User: How can a small protein grip a site where exposed hydrophobic side chains on beta strands lie beside flexible, positively charged ones? The target is a bacterial thioesterase, and the design is an 87-residue minibinder.

Target sequence: MNNTELQTYLHTHIPLSAAMQVEVREATPEYIELHAPLAPNVNHRGTAFGGSIATLATLAGWSLLRVRLDGMEPLPHLVIQRNTMEFMRPIPGAFSARVHFPADADWPGFQAKLAERGKAKLSLQVEVLSDGAVAARLDGVFVALTV

Starting binder: SLLNVGTVEEAFEVLERIFMAFINDDDDSDPESESARLVRALSDEQIATLNDVLDNHVGEDGFYRQFFPTPQDFAQFMEEIFSRYRQ

The two are predicted to dock like this:
């Protein structure tokens, strides 16, 4: 899945991502970077709405797994079990969410659990950046389900 | 502690409870997991009733849409859960 394919997928299947004007800046099995402008995501104080910040971070984590699972038959379903958001600074402009595939993750073990049990979980850390600095962070547990 | 499957609606509540426990369990192989305990608490007759609901009524409830594109995918998933815990 390249940047344009993932962006179209998100906008088509998650209409809120289109309303937020989410842009895919990088999409690989190792790294996702999503971007959103301030205007459709602004709160009454002129900074980014906390719900949009959390949504963009959630979409980044979800997208990393979606890209990693691409090509599996059947394609596993993805849900989020749990997340925690930490808002560190106000975001007065456009913002990006980025996530790396964890260096210590056991991907073969994840795939084995998914095949054998129909369920596998992955914990991801997503950073939200504004003007080159981290302004928020999501810690999330994502669940893949297959039949 | 008895699970009630006397109506289709009650059966869906039980199926949904087992499914959500399965999603939230950390170790699916643990015989003391919540999903495993819920399935073991069902009689053979109750399991047969739940499988009949999954075969004939699964599309009548919208719960599956949160997780699966079709009601048949949810039914197959639930039947596999029962099979794993009853072997």
């Amino acid at each position: 899945m390249n940047n344009t394919e993932l962006q179209t997928y998100l906008h088509t299947h998650i209409p809120l991502s289109a309303a937020m004007q989410v842009e895919v800046r990088e999409a690989t099995p190792e790294y996702i970077e999503l971007h959103a402008p301030l205007a459709p995501n602004v709160n009454h104080r002129g900074t980014a709405f906390g719900g949009s910040i959390a949504t963009l971070a959630t979409l980044a984590g979800w997208s990393l797994l979606r890209v990693r699972l691409d090509g599996m038959e059947p394609l596993p379903h993805l849900v989020i079990q749990r997340n925690t958001m930490e808002f560190m600074r106000p975001i007065p402009g456009a913002f990006s969410a980025r996530v790396h595939f964890p260096a210590d993750a056991d991907w073969p073990g994840f795939q084995a659990k998914l095949a054998e049990r129909g369920k596998a979980k992955l914990s991801l850390q997503v950073e939200v950046l504004s003007d080159g600095a981290v302004a928020a962070r999501l810690d999330g547990v994502f669940v893949a389900l297959t039949v | 502690s008895l699970l009630n499957v006397g109506t289709v609606e009650e059966a869906f509540e039980v199926l949904e409870r087992i499914f959500m426990a399965f999603i939230n369990d950390d170790d699916d192989s643990d015989p003391e997991s919540e999903s495993a305990r819920l399935v073991r608490a069902l009689s053979d007759e109750q399991i047969a009733t739940l499988n009949d609901v999954l075969d004939n009524h699964v599309g009548e409830d919208g719960f599956y849409r949160q997780f699966f594109p079709t009601p048949q995918d949810f039914a197959q998933f639930m039947e596999e859960i029962f099979s794993r815990y009853r072997q």

Reply: It has to cover the nonpolar surface while giving nearby charges and backbone groups partners to replace the water they lose. The structures and binding outcomes here are all computed, and none is measured.

User: With the starting binder as the reference, what do N to H at position 24 and F to Q at position 77 do?

Reply: Predicted binding is essentially unchanged, so the reference stays. In helix 1, H24 keeps the hydrogen bond to target Q81, packs against it and adds a backbone hydrogen bond to target K121. In helix 5, Q77 retains target V147 but loses G118, L145 and T146. Gains and losses may cancel.

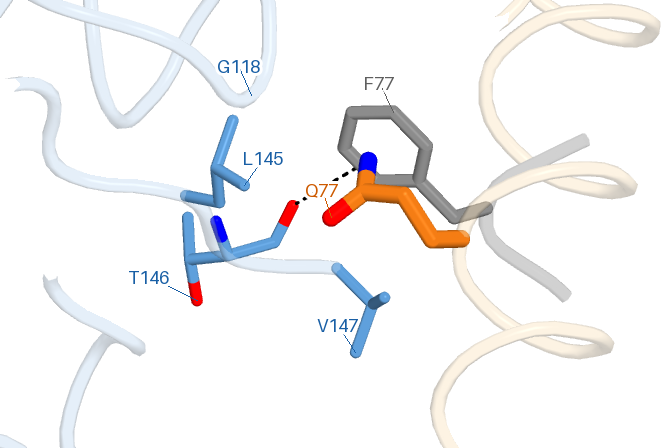
F to Q at position 77, old side chain gray and new orange, with target G118, L145, T146 and V147 in blue. Throughout, dashed lines are the polar contacts of just the one model drawn; the text follows the consensus of the predictions, so the two can differ.

User: And I to F at position 23?

Reply: Predicted affinity is much higher, and this mutant becomes the reference. Isoleucine at this helix 1 position rests only on target L145, whereas phenylalanine spans V79, Q81, V143 and L145, keeping the backbone bond to K121. The broad ring probably covers the strands more fully. Binder F67 and F68 also reach target L145, and binder N24 gains a backbone bond to target K121.

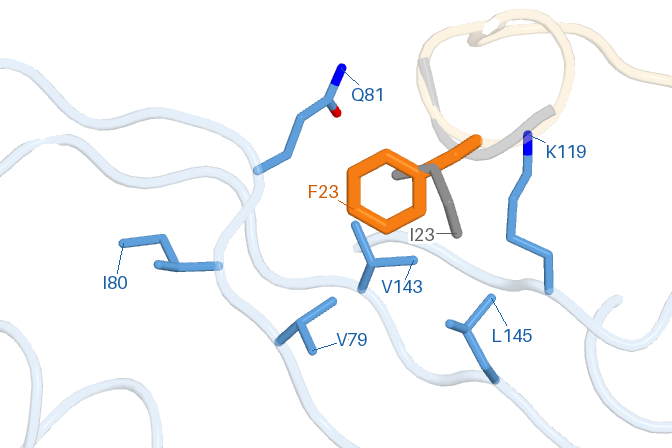
I to F at position 23, with target V79, Q81, V143 and L145.

User: What about F to N at position 77?

Reply: Predicted binding is reduced. Asparagine trades packing against target G118, L145 and V147 for a hydrogen bond to the T146 backbone. It may be too short to keep the V147 contact that even glutamine makes.

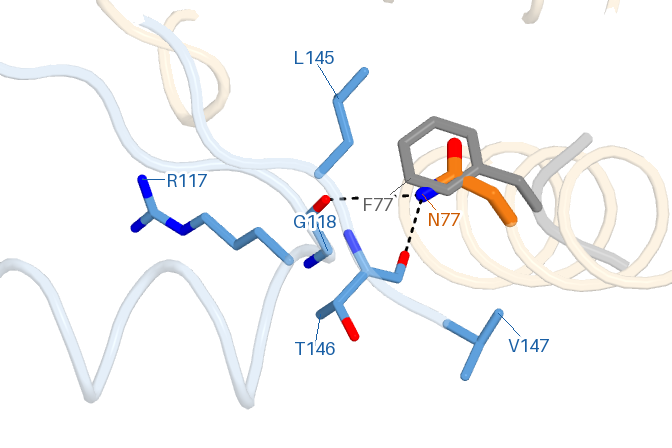
F to N at position 77, beside target G118, L145, T146 and V147.

User: How do F to I at position 23 and R to L at position 84 fare?

Reply: Predicted affinity is far lower. The mutant gives up both the ring and a helix 5 arginine that lies against target R117. It cannot be placed reliably on the target, so there are no new contacts to interpret.

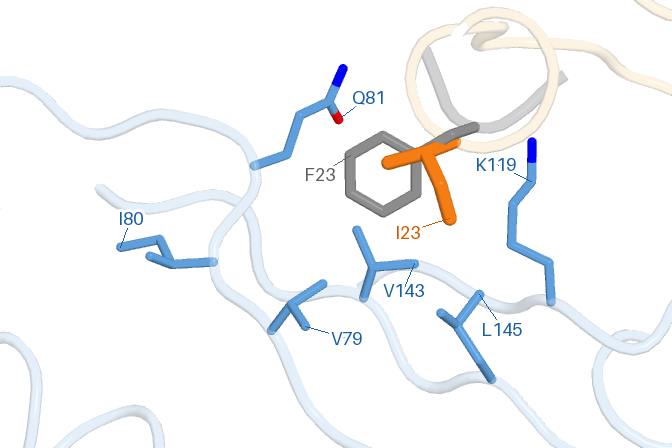
F to I at position 23, near target V79, Q81, V143 and L145.

User: Suppose F to I at position 23 comes with Q to R at position 76.

Reply: Predicted binding is greatly reduced. I23 packs only against target L145, and the contacts that binder N24, F67 and F68 gained alongside the ring disappear. Either residue at 76 merely grazes target V147, so the missing ring is the likelier cause.

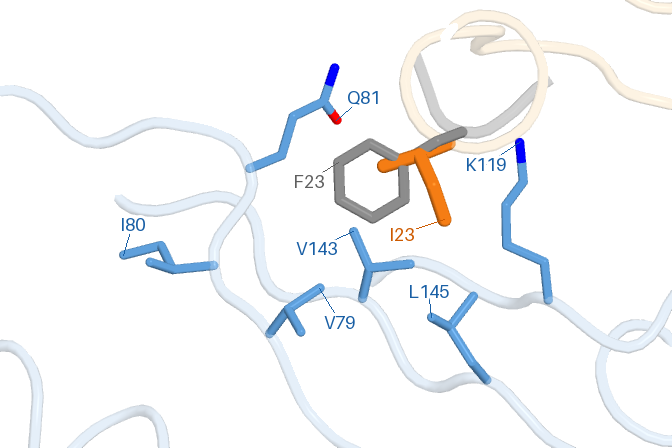
F to I at position 23, facing target V79, Q81, V143 and L145.

User: What follows from D to E at position 73 with F to M at position 77?

Reply: Predicted binding is improved, and both helix 5 substitutions enter the reference. E73 keeps aspartate's contact with target V147 and adds a hydrogen bond to target H77, plausibly through its longer reach. Binder M77 holds target G118 and V147 but loses L145. Neither substitution can take the credit alone.

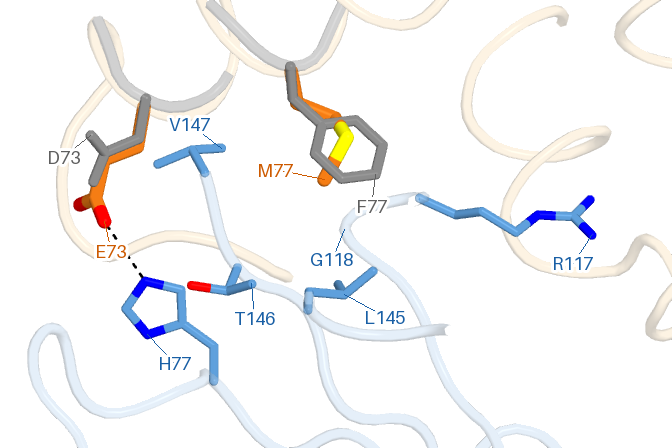
D to E at position 73 and F to M at position 77, with target H77, G118, L145 and V147.

User: And P to V at position 69?

Reply: This mutant has lower predicted affinity. Both residues touch target H77 from a binder loop, but the neighbors rearrange. Binder F68 swaps its packing against target H77 and L145 for a backbone bond to H77, and binder M77 leaves target G118. New packing by binder D28 and E73 apparently fails to compensate.

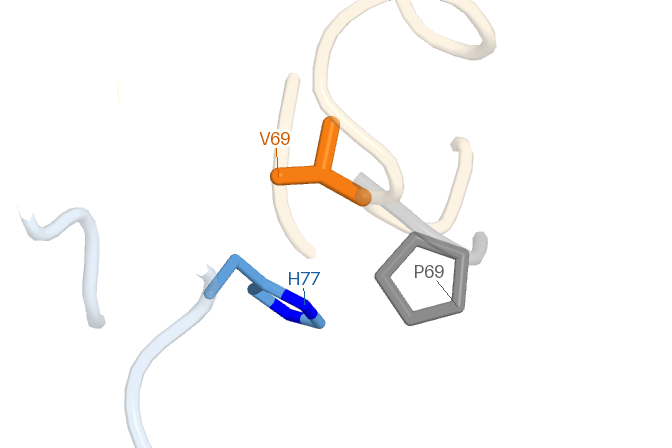
P to V at position 69 near target H77, with the old binder overlaid on the new pose.

User: What of F to I at position 23 plus M to L at position 77?

Reply: Predicted affinity is much lower. I23 loses target V79, Q81 and V143, while L77 only brushes target L145, T146 and V147 in place of methionine's firmer contacts. Binder E73 also leaves target V147. Thinner packing likely outweighs a new salt bridge from binder D27 to target K119.

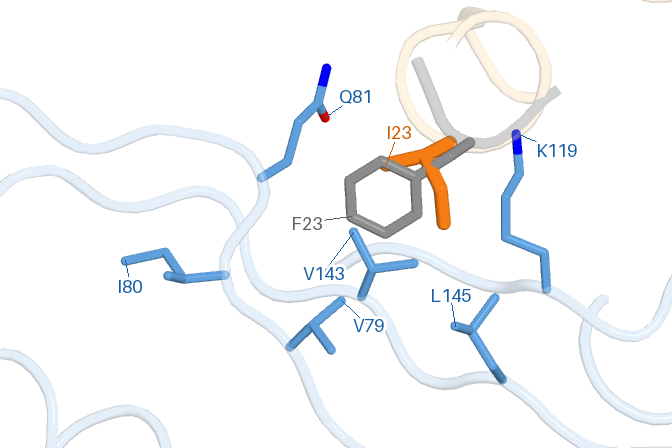
F to I at position 23, alongside target V79, Q81, V143 and L145.

User: What does Y to I at position 85 do?

Reply: It leaves predicted binding about the same and is not kept. This helix 5 tyrosine only skims target R117, and isoleucine makes no consistent contact, so there seems little to lose.

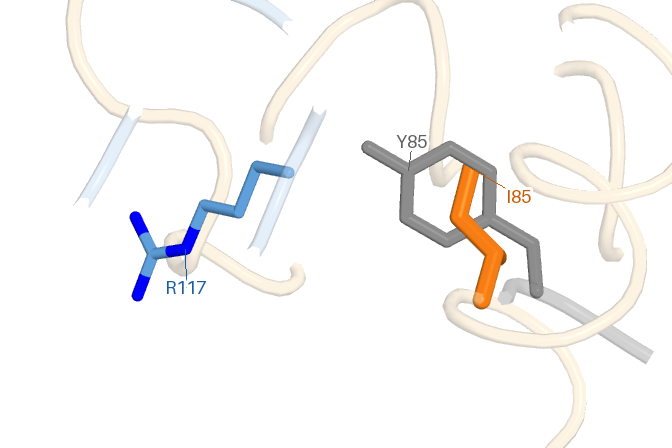
Y to I at position 85, with target R117.

User: And N to I at position 24?

Reply: Predicted affinity holds roughly level, and the reference keeps asparagine. Isoleucine loses the hydrogen bond to target Q81 but preserves the backbone bond to K121. The side-chain bond may add little because water can replace it.

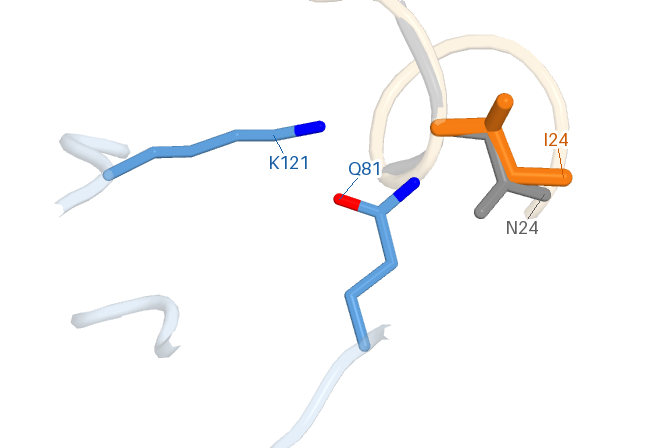
N to I at position 24, with target Q81 and K121.

User: How about F to M at position 23?

Reply: Predicted binding is reduced. Methionine still meets target V143 and L145 but misses V79 and Q81. A narrow, flexible chain seems to replace only part of the ring's surface.

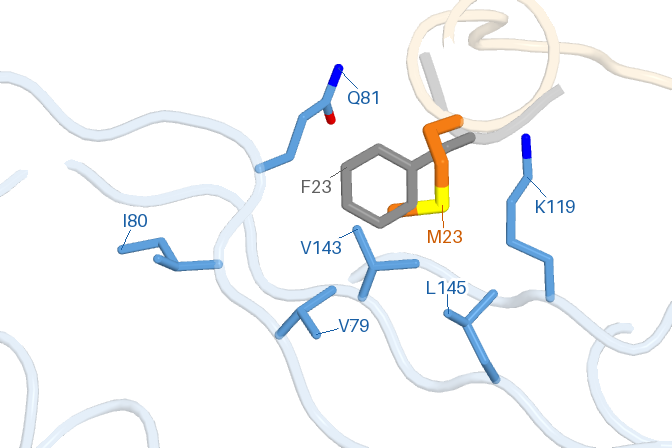
F to M at position 23, near target V79, Q81, V143 and L145.

User: And F to L at position 23?

Reply: Here predicted affinity is far lower. Leucine likewise keeps target V143 and L145 while losing V79 and Q81. In addition, binder F68 and E73 lose their packing and hydrogen bond, respectively, with target H77, although binder F67 gains a backbone bond to it. That wider disturbance may explain the larger drop.

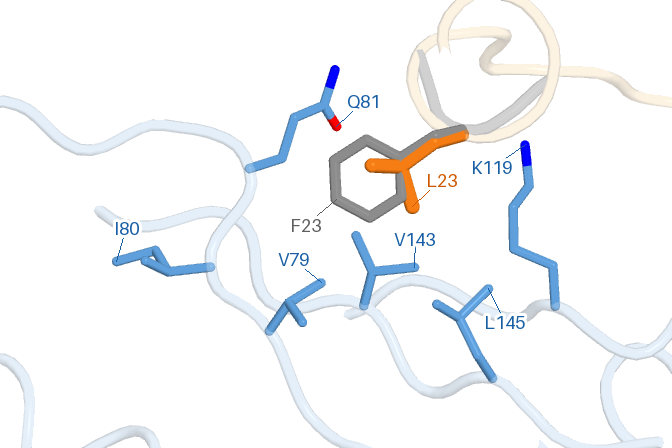
F to L at position 23, with target V79, Q81, V143 and L145.

User: What happens with D to Y at position 25?

Reply: Predicted affinity is lower. The backbone of this loop aspartate bonds to target K119 and K121, while tyrosine keeps only the K119 bond. A small, negative residue probably suits these lysines better than a bulky, neutral one.

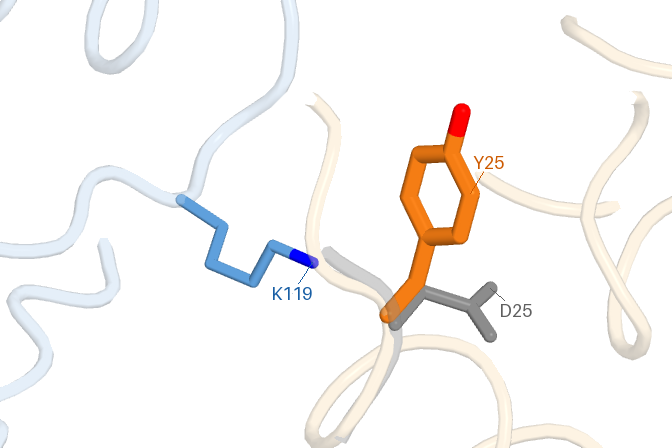
D to Y at position 25, beside target K119.

User: And D to W at both positions 25 and 30?

Reply: Together they reduce predicted binding. W25 keeps both backbone bonds, but W30 loses aspartate's salt bridge to target R117 and finds no lasting partner. Removing negative charge near a positive surface is a plausible cause, though each substitution's share is unknown.

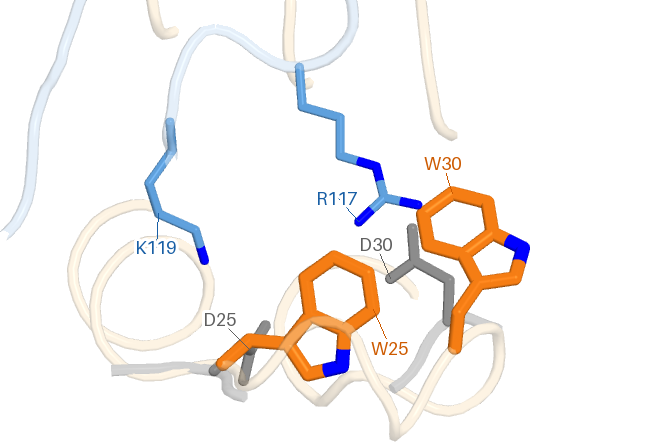
D to W at positions 25 and 30, with target R117 and K119.

User: What about F to D at position 23?

Reply: Predicted binding is sharply reduced, and no dependable bound arrangement emerges. Aspartate would put a charge where the ring covers target V79, V143 and L145, and stripping water from it there is probably costly.

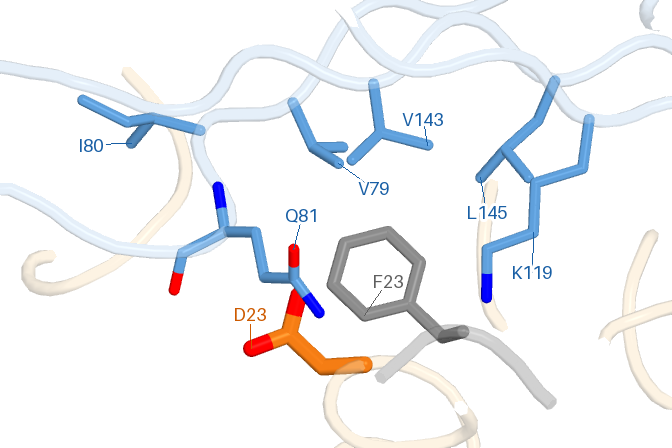
F to D at position 23, near target V79, Q81, V143 and L145.

User: How does F to M at position 67 fare?

Reply: Its predicted affinity is much lower. From helix 4, methionine touches target V79 and L145 as phenylalanine does, so its own contacts do not explain the drop. Binder F68 loses target L145 and binder E73 loses target V147, suggesting that the ring supports neighboring packing.

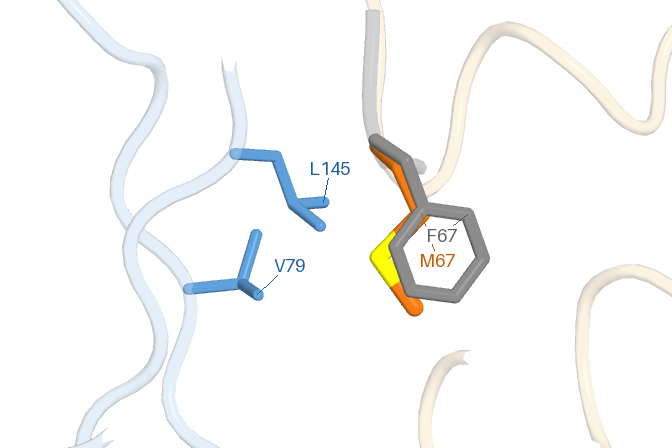
F to M at position 67, with target V79 and L145.

User: And E to R at position 80?

Reply: Predicted affinity is higher, making this mutant the reference. In helix 5, glutamate scarcely reaches target V147, whereas arginine hydrogen bonds to the backbone of target A115 and T146 and lies against G118. Its length and hydrogen bond donors likely suit those backbone carbonyls. Binder M77 also gains contact with target L145.

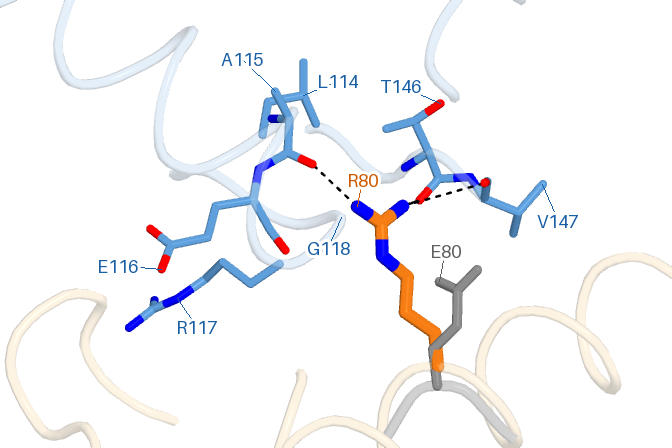
E to R at position 80, with target A115, G118, T146 and V147.

User: What does F to L at position 68 do?

Reply: It reduces predicted binding. Leucine keeps this loop position's contacts with target H77 and L145, but binder F67 loses target L145 and binder M77 loses target G118. The larger ring may help seat the surrounding residues.

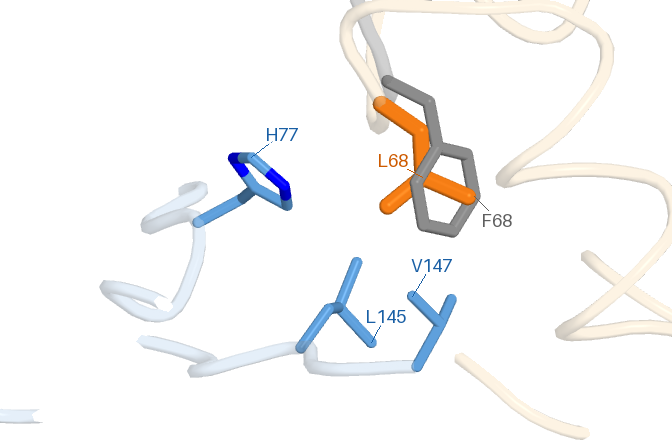
F to L at position 68, near target H77, L145 and V147.

User: And P to N at position 69 with R to T at position 80?

Reply: Predicted binding is about unchanged, so the reference stands. N69 touches target H77 as proline does, while T80 loses arginine's bonds to the target backbone and only grazes R117. The contacts do not explain why this is tolerated, and one substitution could be offsetting the other.

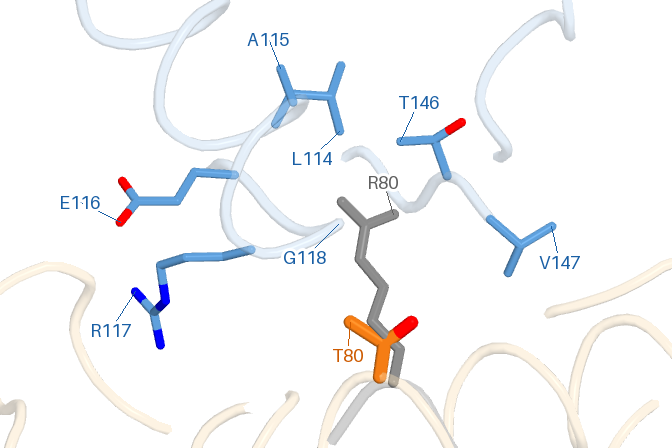
R to T at position 80, with target A115, R117, G118 and T146.

User: Which design comes out best overall?

Reply: The one carrying I to F at position 23, D to E at position 73, F to M at position 77 and E to R at position 80. Its predicted affinity is far higher than the starting binder's, and its interface is modelled with confidence.

Its sequence: SLLNVGTVEEAFEVLERIFMAFFNDDDDSDPESESARLVRALSDEQIATLNDVLDNHVGEDGFYRQFFPTPQEFAQMMERIFSRYRQ

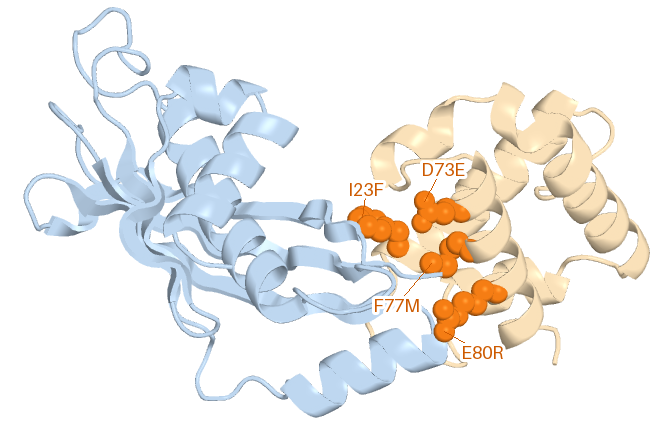
The whole final complex, target pale blue and binder pale orange, with side chains that differ from the start as orange spheres.

User: So what does this target want from a binder?

Reply: The predictions favor aromatic cover over the target's strands around V79, V143 and L145. Phenylalanine at binder positions 23 and 67 matters most, supported by another at 68.

Beside that patch, they favor a binder backbone at positions 22 to 25 that hydrogen bonds to target K119 and K121, with aspartates nearby. Binder D25 outperforms tyrosine, and D27 and D30 form modelled salt bridges to target R117. In helix 5, they favor E73 and M77 as a pair, giving a hydrogen bond to target H77 and packing around V147. Arginine at binder 80 reaches the target backbone, though threonine serves about as well when paired with N69. The binder side chains at 24 and 85 look more permissive.

The substitutions to avoid, by these predictions, are aliphatic or acidic residues at binder 23, methionine at 67, leucine at 68, valine at 69, asparagine at 77, and bulky aromatics in place of the loop aspartates.